The target is a nucleotidyltransferase from Clostridium chromiireducens.

Target sequence: MMDKRLSEKLNDFGKALLRLSEAIDESKDNSKSSTLKDGVIQRFEFCYEMCSKLIKYYLENEGIQEAKSPKSTFREGFKIGIIEDGEAWIDMLNDRNLTS

Starting minibinder sequence: MSEEERALEEAERRLERLYRRLERLEKEEGGSAEIKALLEFVELALEAIEYVGGDPEFTRALALLVSAVAAIYLLARRR

Here is the predicted structure of the unmutated complex.
């Protein structure tokens, strides 16, 4: 059975993803707008943030307290199998693709 | 094969495997609201990676985000 806080965080991620989808639809309607493409990137960054917080919350519920930083959060998530490619997550943090 | 094509194929395979697993669970468990939401997340991610096209980091990252959220849900249910 899933606790209410975890369910709330799943719902929060869903809202973030919906906003990303809306930004993509809007950008398709105005495909020349660099402002709308920047909006898509910002919504993706929010999805990334929500997912990171969700992973951290889950790890803490499993008794894993080593997730103190973004890097350790993703490494611990990889160890328990919720993240298939921990290096890709770390690369995203380092490569700033989320900010450009 | 180019890196952009490789990233897109990898992301699509990952999301398609996840979609099929969620469909099986929906049939077995009657389609909980969370499973239905996760199916929608996968569909949105597939649309997004097509739109971005040619950005391997965005493509991989979005597929991994949705996969991680789904994995957390699936692990939490099996508690």

All structures here are computed, and every effect on binding is a prediction drawn from them, not a measurement.

What happens to binding if we give the binder p.Leu65Met and p.Ala68Thr? It is predicted to improve. On the binder's third helix, Met65 keeps leucine's contacts with the target's Phe44, Cys47, Tyr48, Cys51 and Trp89 and also reaches Phe13. Nearby, Ala68 only grazes the target, whereas Thr68 packs against target Ile55 and Ile83 and hydrogen-bonds to the backbone of Ile82. Either edit could be responsible, and both pass into the parent sequence, the best design so far.

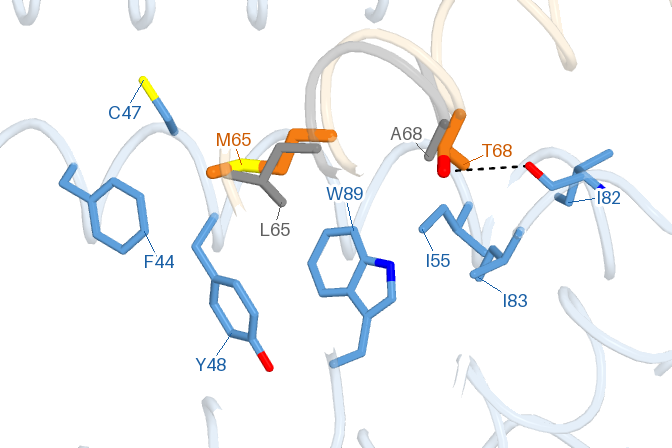
Binder edits p.Leu65Met and p.Ala68Thr, with old side chains gray, new ones orange and target residues, including Phe44, Ile82 and Trp89, blue. The close-ups each come from a single predicted structure, whose polar contacts are dashed; some don't hold up in repeat predictions, and the text doesn't count them.

Do p.Leu38Ile and p.Leu64Val reduce the binder's affinity for the target? No, predicted affinity seems steady. Ile38, on the second helix, settles against target Leu10, which leucine hardly reaches. The shorter Val64 keeps target Trp89 but loses Asp85. Small gains and losses may cancel, and the parent sequence stays.

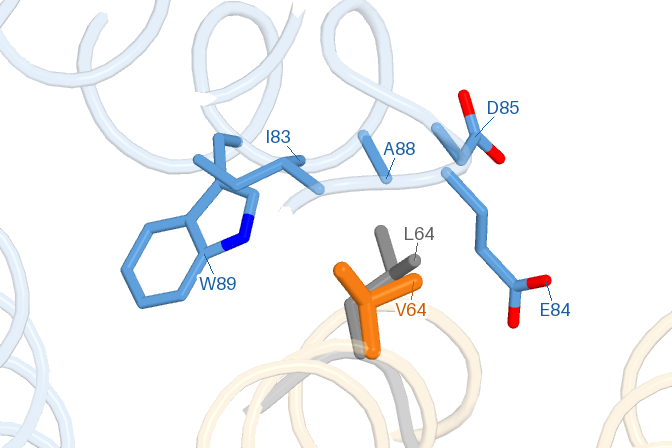
Binder edit p.Leu64Val near target Glu84, Asp85 and Trp89.

Does p.Tyr51Trp bring about stronger binding than that of the parent sequence? No, modelled binding is comparable. Either ring in this binder loop lies against target Ile24 and Lys28, but tryptophan loses tyrosine's hydrogen bond to Ser27. The larger ring finds no new partner and is not kept.

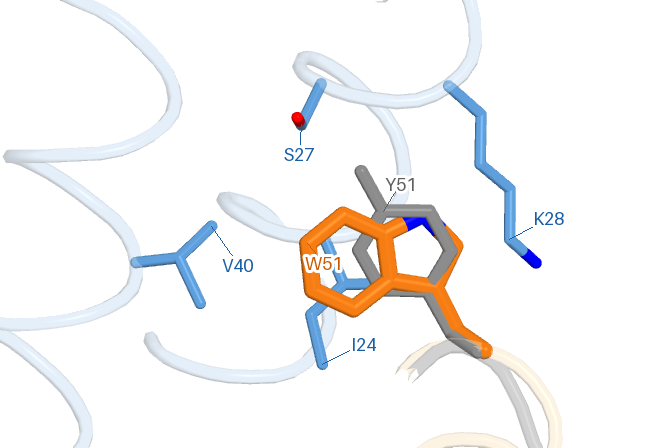
Binder edit p.Tyr51Trp near target Ile24, Ser27 and Lys28.

Is p.Glu47Arg likely to strengthen binding? No, it is predicted to be neutral. On the second helix, Glu47 sits near the like charge of target Asp25, and arginine turns that into a salt bridge. Water may screen the pair enough to make it worth little. The binder keeps Glu47.

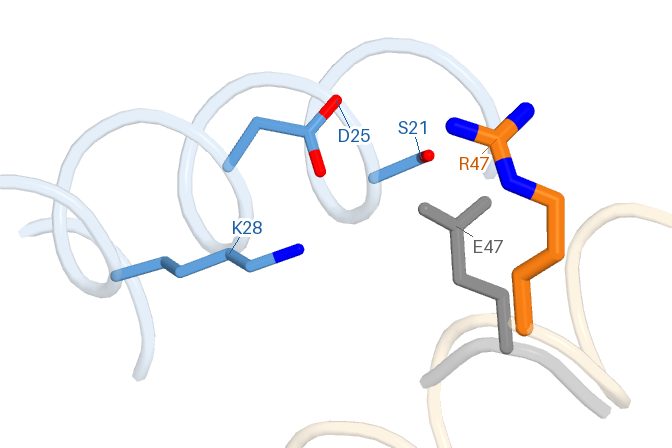
Binder edit p.Glu47Arg near target Ser21, Asp25 and Lys28.

If p.Glu34Asp and p.Glu57Tyr were adopted, would they be worth keeping for binding purposes? Not especially, as computed binding barely changes. Tyr57 replaces a negative charge near target Asp95 with a ring resting on Phe44 and Met92. The shorter Asp34, however, loses target Leu10 and only brushes Met2. One edit may offset the other, and neither is retained.

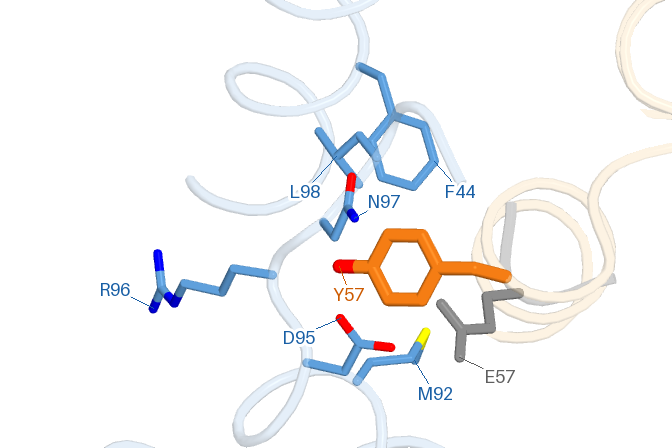
Binder edit p.Glu57Tyr near target Phe44, Met92 and Asp95.

Is binding to the target lower or higher after p.Glu47Leu and p.Met65Leu? Lower, by prediction. Leu47 removes the like charge near target Asp25 but makes no lasting contact. Leu65 touches the same target residues as methionine, Phe13 included, so the contacts do not explain the decline. Flexible methionine may fit this pocket better, though the effect of Leu47 cannot be separated out. The mutant is dropped.

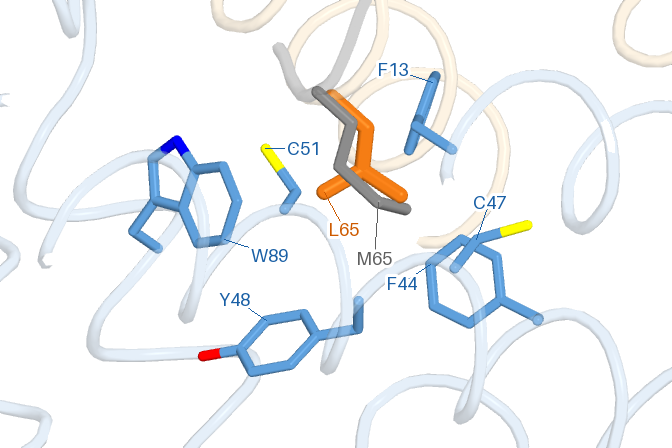
Binder edit p.Met65Leu among target Phe13, Phe44, Tyr48 and Trp89.

What happens to binding if we go with p.Glu47Arg and p.Ile72Val? Little, as it is predicted to stay roughly unchanged. This time Arg47 holds no steady contact, suggesting that its bridge to target Asp25 is fragile. Val72, a carbon smaller than isoleucine, loses target Ile55 but retains Leu6, Leu54, Tyr58 and Ile82. This hydrophobic site appears to tolerate trimming, but the parent sequence stands.

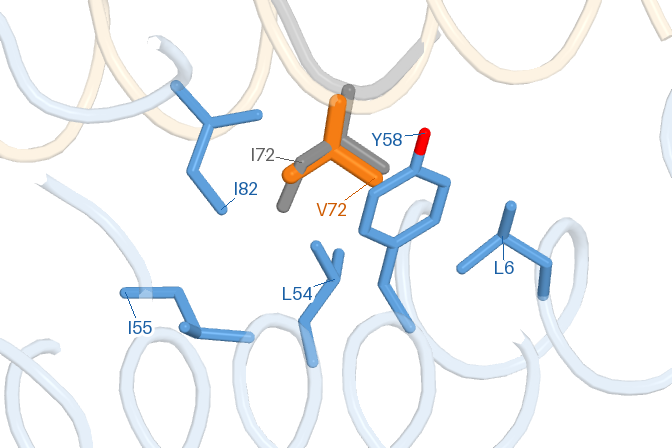
Binder edit p.Ile72Val among target Leu6, Leu54, Ile55, Tyr58 and Ile82.

Does p.Leu75Phe reduce the binder's affinity for the target? No, modelled affinity holds steady. Late in the third helix, Leu75 only skims target Tyr58 and Ile82, while phenylalanine lies against Gly81 and Ile82. Extra packing here, probably at the rim of the interface, seems to matter little. Leu75 remains.

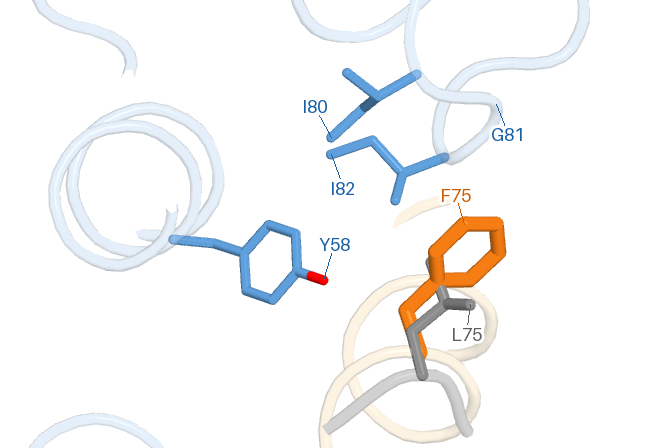
Binder edit p.Leu75Phe near target Tyr58, Gly81 and Ile82.

Does p.Leu62Ala bring about stronger binding than that of the parent sequence? No, predicted binding weakens sharply. Leu62, on the third helix, rests against target Leu20. Alanine touches Phe44 instead, and the whole binder shifts: its Phe41 loses target Leu10 and Gly14, and its Leu44 loses target Leu18 while gaining Ser21. Leucine's bulk probably supports the binder's helices in their position on the target, and it is kept.

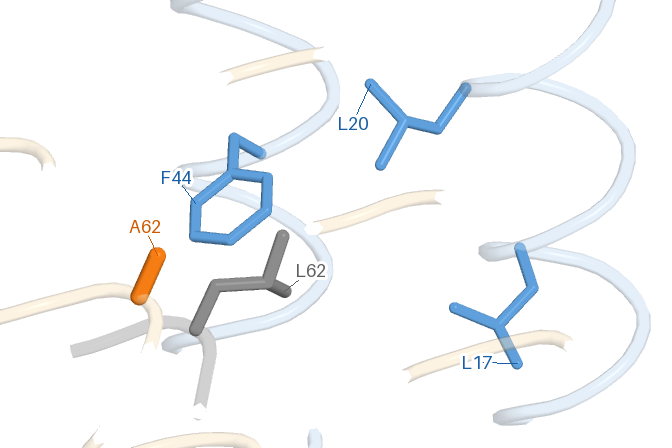
Binder edit p.Leu62Ala near target Leu17, Leu20 and Phe44.

Is p.Phe58Arg likely to strengthen binding? Yes, the prediction favors it. Early in the third helix, Phe58 contacts target Phe44, and arginine reaches Ile41 as well. The binder's Val52 also comes against target Phe44, although its Tyr51 loses the hydrogen bond to Ser27. No salt bridge appears, so the benefit plausibly comes from a long chain covering hydrophobic surface while its charged tip stays in water. Arg58 joins the parent sequence.

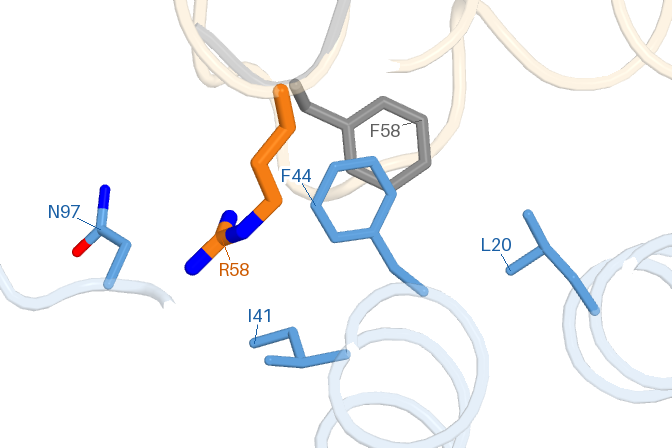
Binder edit p.Phe58Arg near target Ile41 and Phe44.

If p.Val52Phe and p.Leu64Asp were adopted, would they be worth keeping for binding purposes? Not especially, since predicted binding hardly moves. In the binder's loop, Phe52 adds target Val40 and Ile41 to valine's contact with Phe44. Asp64 still touches target Trp89, but trades packing on Asp85 for a negative charge near both Glu84 and Asp85. Repulsion may cancel the extra packing, and the mutant is set aside.

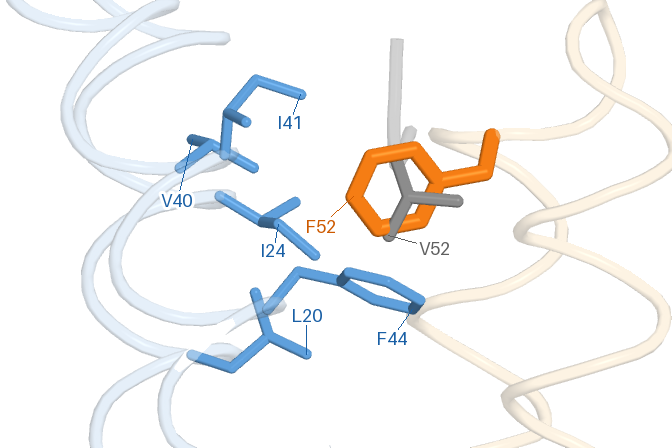
Binder edit p.Val52Phe near target Val40, Ile41 and Phe44.

Is binding lower or higher after p.Arg14Glu and p.Arg58Lys? Neither, as it is computed to be essentially the same. On the first helix, Glu14 gives up arginine's salt bridge with target Glu84. Lys58 keeps target Phe44 but loses Ile41. The bridge looks dispensable, and another long, charged side chain appears to serve at position 58. Both arginines stay.

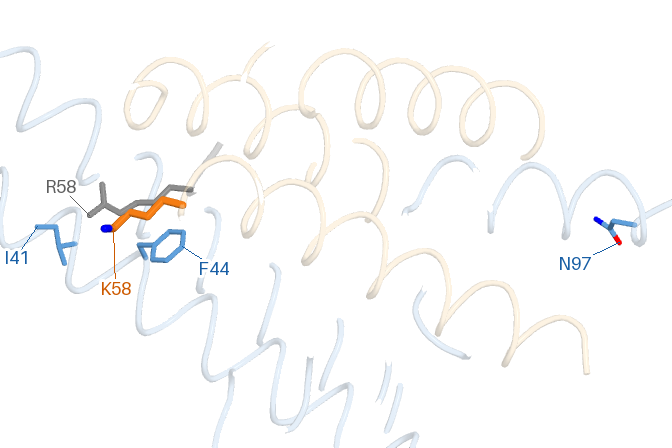
Binder edit p.Arg58Lys near target Ile41 and Phe44.

What happens to binding if we go with p.Ala61Leu and p.Leu64Asp? It improves in the prediction. Ala61 touches only target Met92, whereas leucine also reaches Phe44, Ala88 and Trp89. Asp64 replaces leucine's packing on target Asp85 and Trp89 with hydrogen bonds to Trp89 and the backbone of Glu84 and Asp85, despite Glu84's like charge. Asp64 lacks these bonds in the mutant with Phe52, so Leu61 may help seat it as well as filling a hydrophobic hollow. The edits are carried forward together.

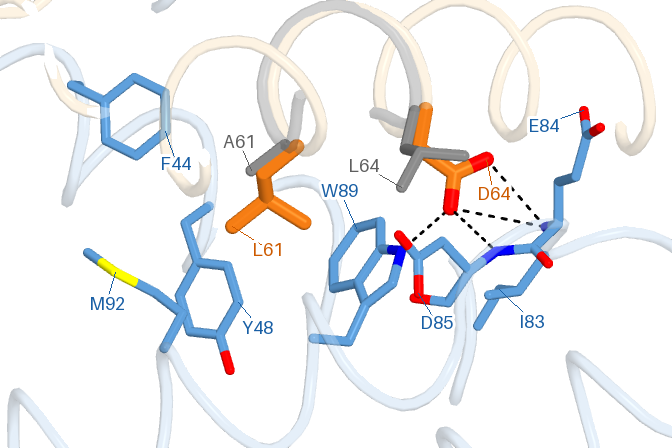
Binder edits p.Ala61Leu and p.Leu64Asp near target Phe44, Glu84, Asp85, Trp89 and Met92.

Do p.Leu44Lys and p.Arg60Glu reduce the binder's affinity for the target? Yes, predicted affinity decreases. The binder's Leu44, on the second helix, lies against target Leu17 and Leu18, while lysine merely brushes Ser21. Glu60 loses arginine's faint contact with target Asp85. Uncovering the leucine patch seems the likelier cost, although added negative charge near an acidic target loop could contribute. Neither edit is kept.

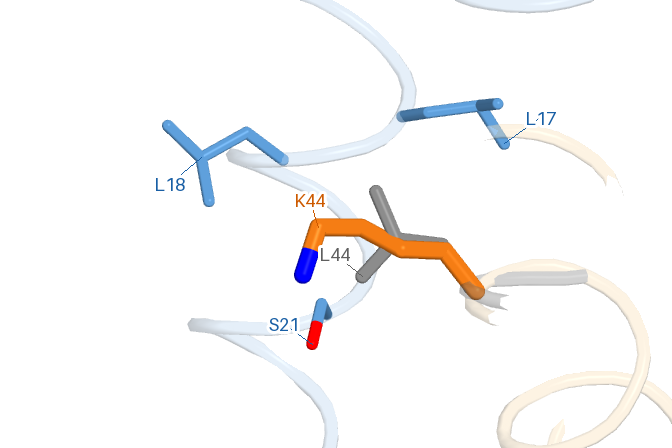
Binder edit p.Leu44Lys near target Leu17, Leu18 and Ser21.

Do p.Arg14Glu and p.Ala76Ile bring about stronger binding than that of the parent sequence? No, modelled binding is about level. Glu14 swaps a salt bridge with target Glu84 for a like-charge encounter. Near the end of the third helix, Ile76 packs against target Met1, Met2, Leu6 and Tyr58, a surface alanine scarcely reaches. Meanwhile the binder's Ile72 loses target Leu6 and its Leu75 loses Tyr58, so packing may simply be redistributed. The parent sequence is unchanged.

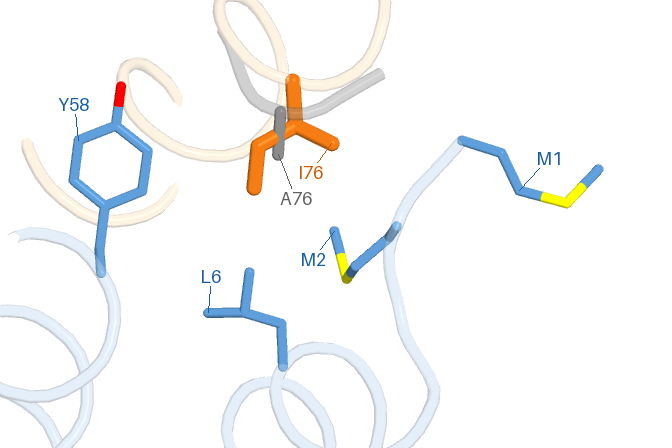
Binder edit p.Ala76Ile near target Met1, Met2, Leu6 and Tyr58.

Are p.Met65Val and p.Val69Ile likely to strengthen binding? No, they are predicted to weaken it greatly. Val65 keeps target Phe13, Cys51 and Trp89 but falls short of methionine's other partners, Phe44, Cys47 and Tyr48. Ile69 trades target Leu10 for Cys51 while retaining Phe13 and Leu54. An underfilled pocket at position 65 is a plausible cause, and crowding at 69 may add to it. Both residues also branch close to the backbone, which helices tend to disfavor. The mutant is discarded.

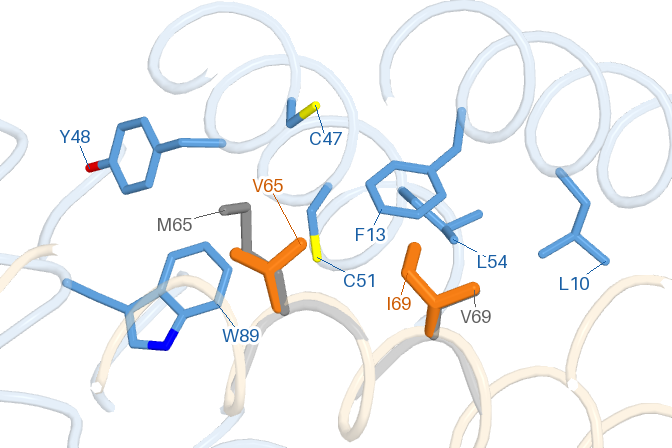
Binder edits p.Met65Val and p.Val69Ile among target Phe13, Tyr48, Cys51 and Leu54.

If p.Leu61Tyr and p.Ala76Val were adopted, would they be worth keeping for binding purposes? No, computed binding declines steeply. Tyr61 keeps target Phe44, Ala88 and Met92 but loses Trp89, and the binder's Asp64 loses its hydrogen bond to the backbone of target Glu84. Val76 firms up alanine's light contacts with target Met2, Leu6 and Tyr58 and forms a backbone hydrogen bond with Met1. Since the mutant with the larger Ile76 holds level, an ill-fitting tyrosine is the stronger suspect. Neither edit goes forward.

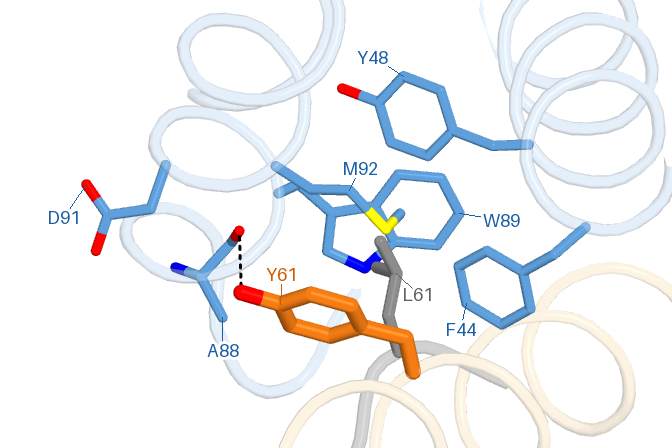
Binder edit p.Leu61Tyr near target Phe44, Ala88, Trp89 and Met92.

Is binding lower or higher after p.Ile35Leu and p.Val69Ala? Higher, according to the prediction. Position 35, on the second helix, makes no lasting target contact with either residue. Ala69 keeps target Phe13 but gives up valine's contacts with Leu10 and Leu54. Elsewhere, the binder's Glu34 gains packing on target Leu10 and a hydrogen bond to Ser7, and its Leu62 regains Leu20. A smaller residue at 69 may let the binder settle better, or both edits may steady its helices, but the contacts cannot decide this. Both are kept.

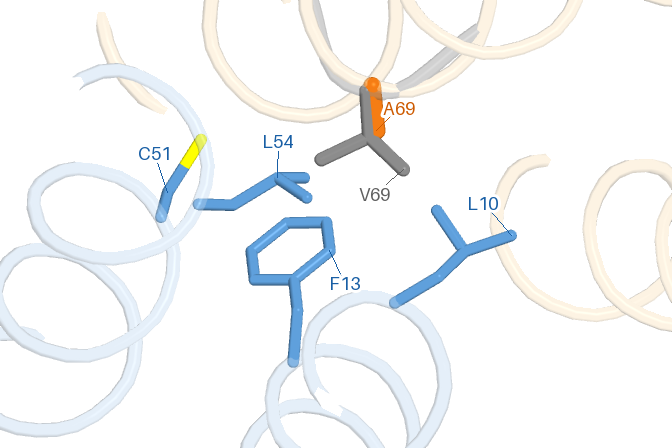
Binder edit p.Val69Ala near target Leu10, Phe13 and Leu54.

That mutant is the best design overall, carrying p.Ile35Leu, p.Phe58Arg, p.Ala61Leu, p.Leu64Asp, p.Leu65Met, p.Ala68Thr and p.Val69Ala. It is predicted to bind far better than the starting design, with a confidently modelled interface.

Final sequence: MSEEERALEEAERRLERLYRRLERLEKEEGGSAELKALLEFVELALEAIEYVGGDPERTRLLADMVSTAAAIYLLARRR

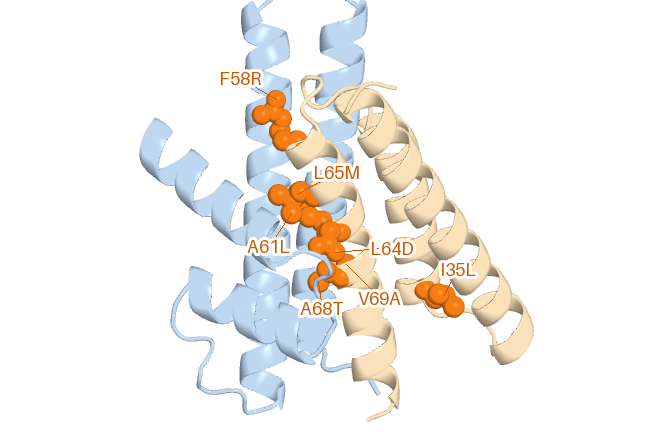
The final complex, with the target pale blue, the binder pale orange and side chains that differ from the start as orange spheres.

What does this target want from a binder? The predictions favor a helix whose hydrophobic side chains are carefully sized to the surface around target Phe13, Phe44, Tyr48 and Trp89. On the binder, that means methionine at 65, leucine at 61, leucine at 62 and a small residue at 69, with isoleucine or valine at 72. On the second helix, binder Phe41 and Leu44 cover the patch around target Leu17. Several of these preferences rest on paired edits, so individual contributions remain uncertain.

Around this core, the predictions favor a long, polar-tipped residue such as arginine at binder position 58, alongside target Ile41 and Phe44. They also favor short side chains that hydrogen-bond to the backbone of the target loop from Ile82 to Asp85: Thr68, and Asp64 when accompanied by Leu61.

Shrinking binder Leu62 to alanine is the clearest thing to avoid. Mutants with valine at 65 plus isoleucine at 69, tyrosine at 61 or lysine at 44 also fare poorly in prediction. Salt bridges from binder positions 14 and 47, and extra bulk at 51, 52, 75 and 76, show no predicted benefit in the combinations tried.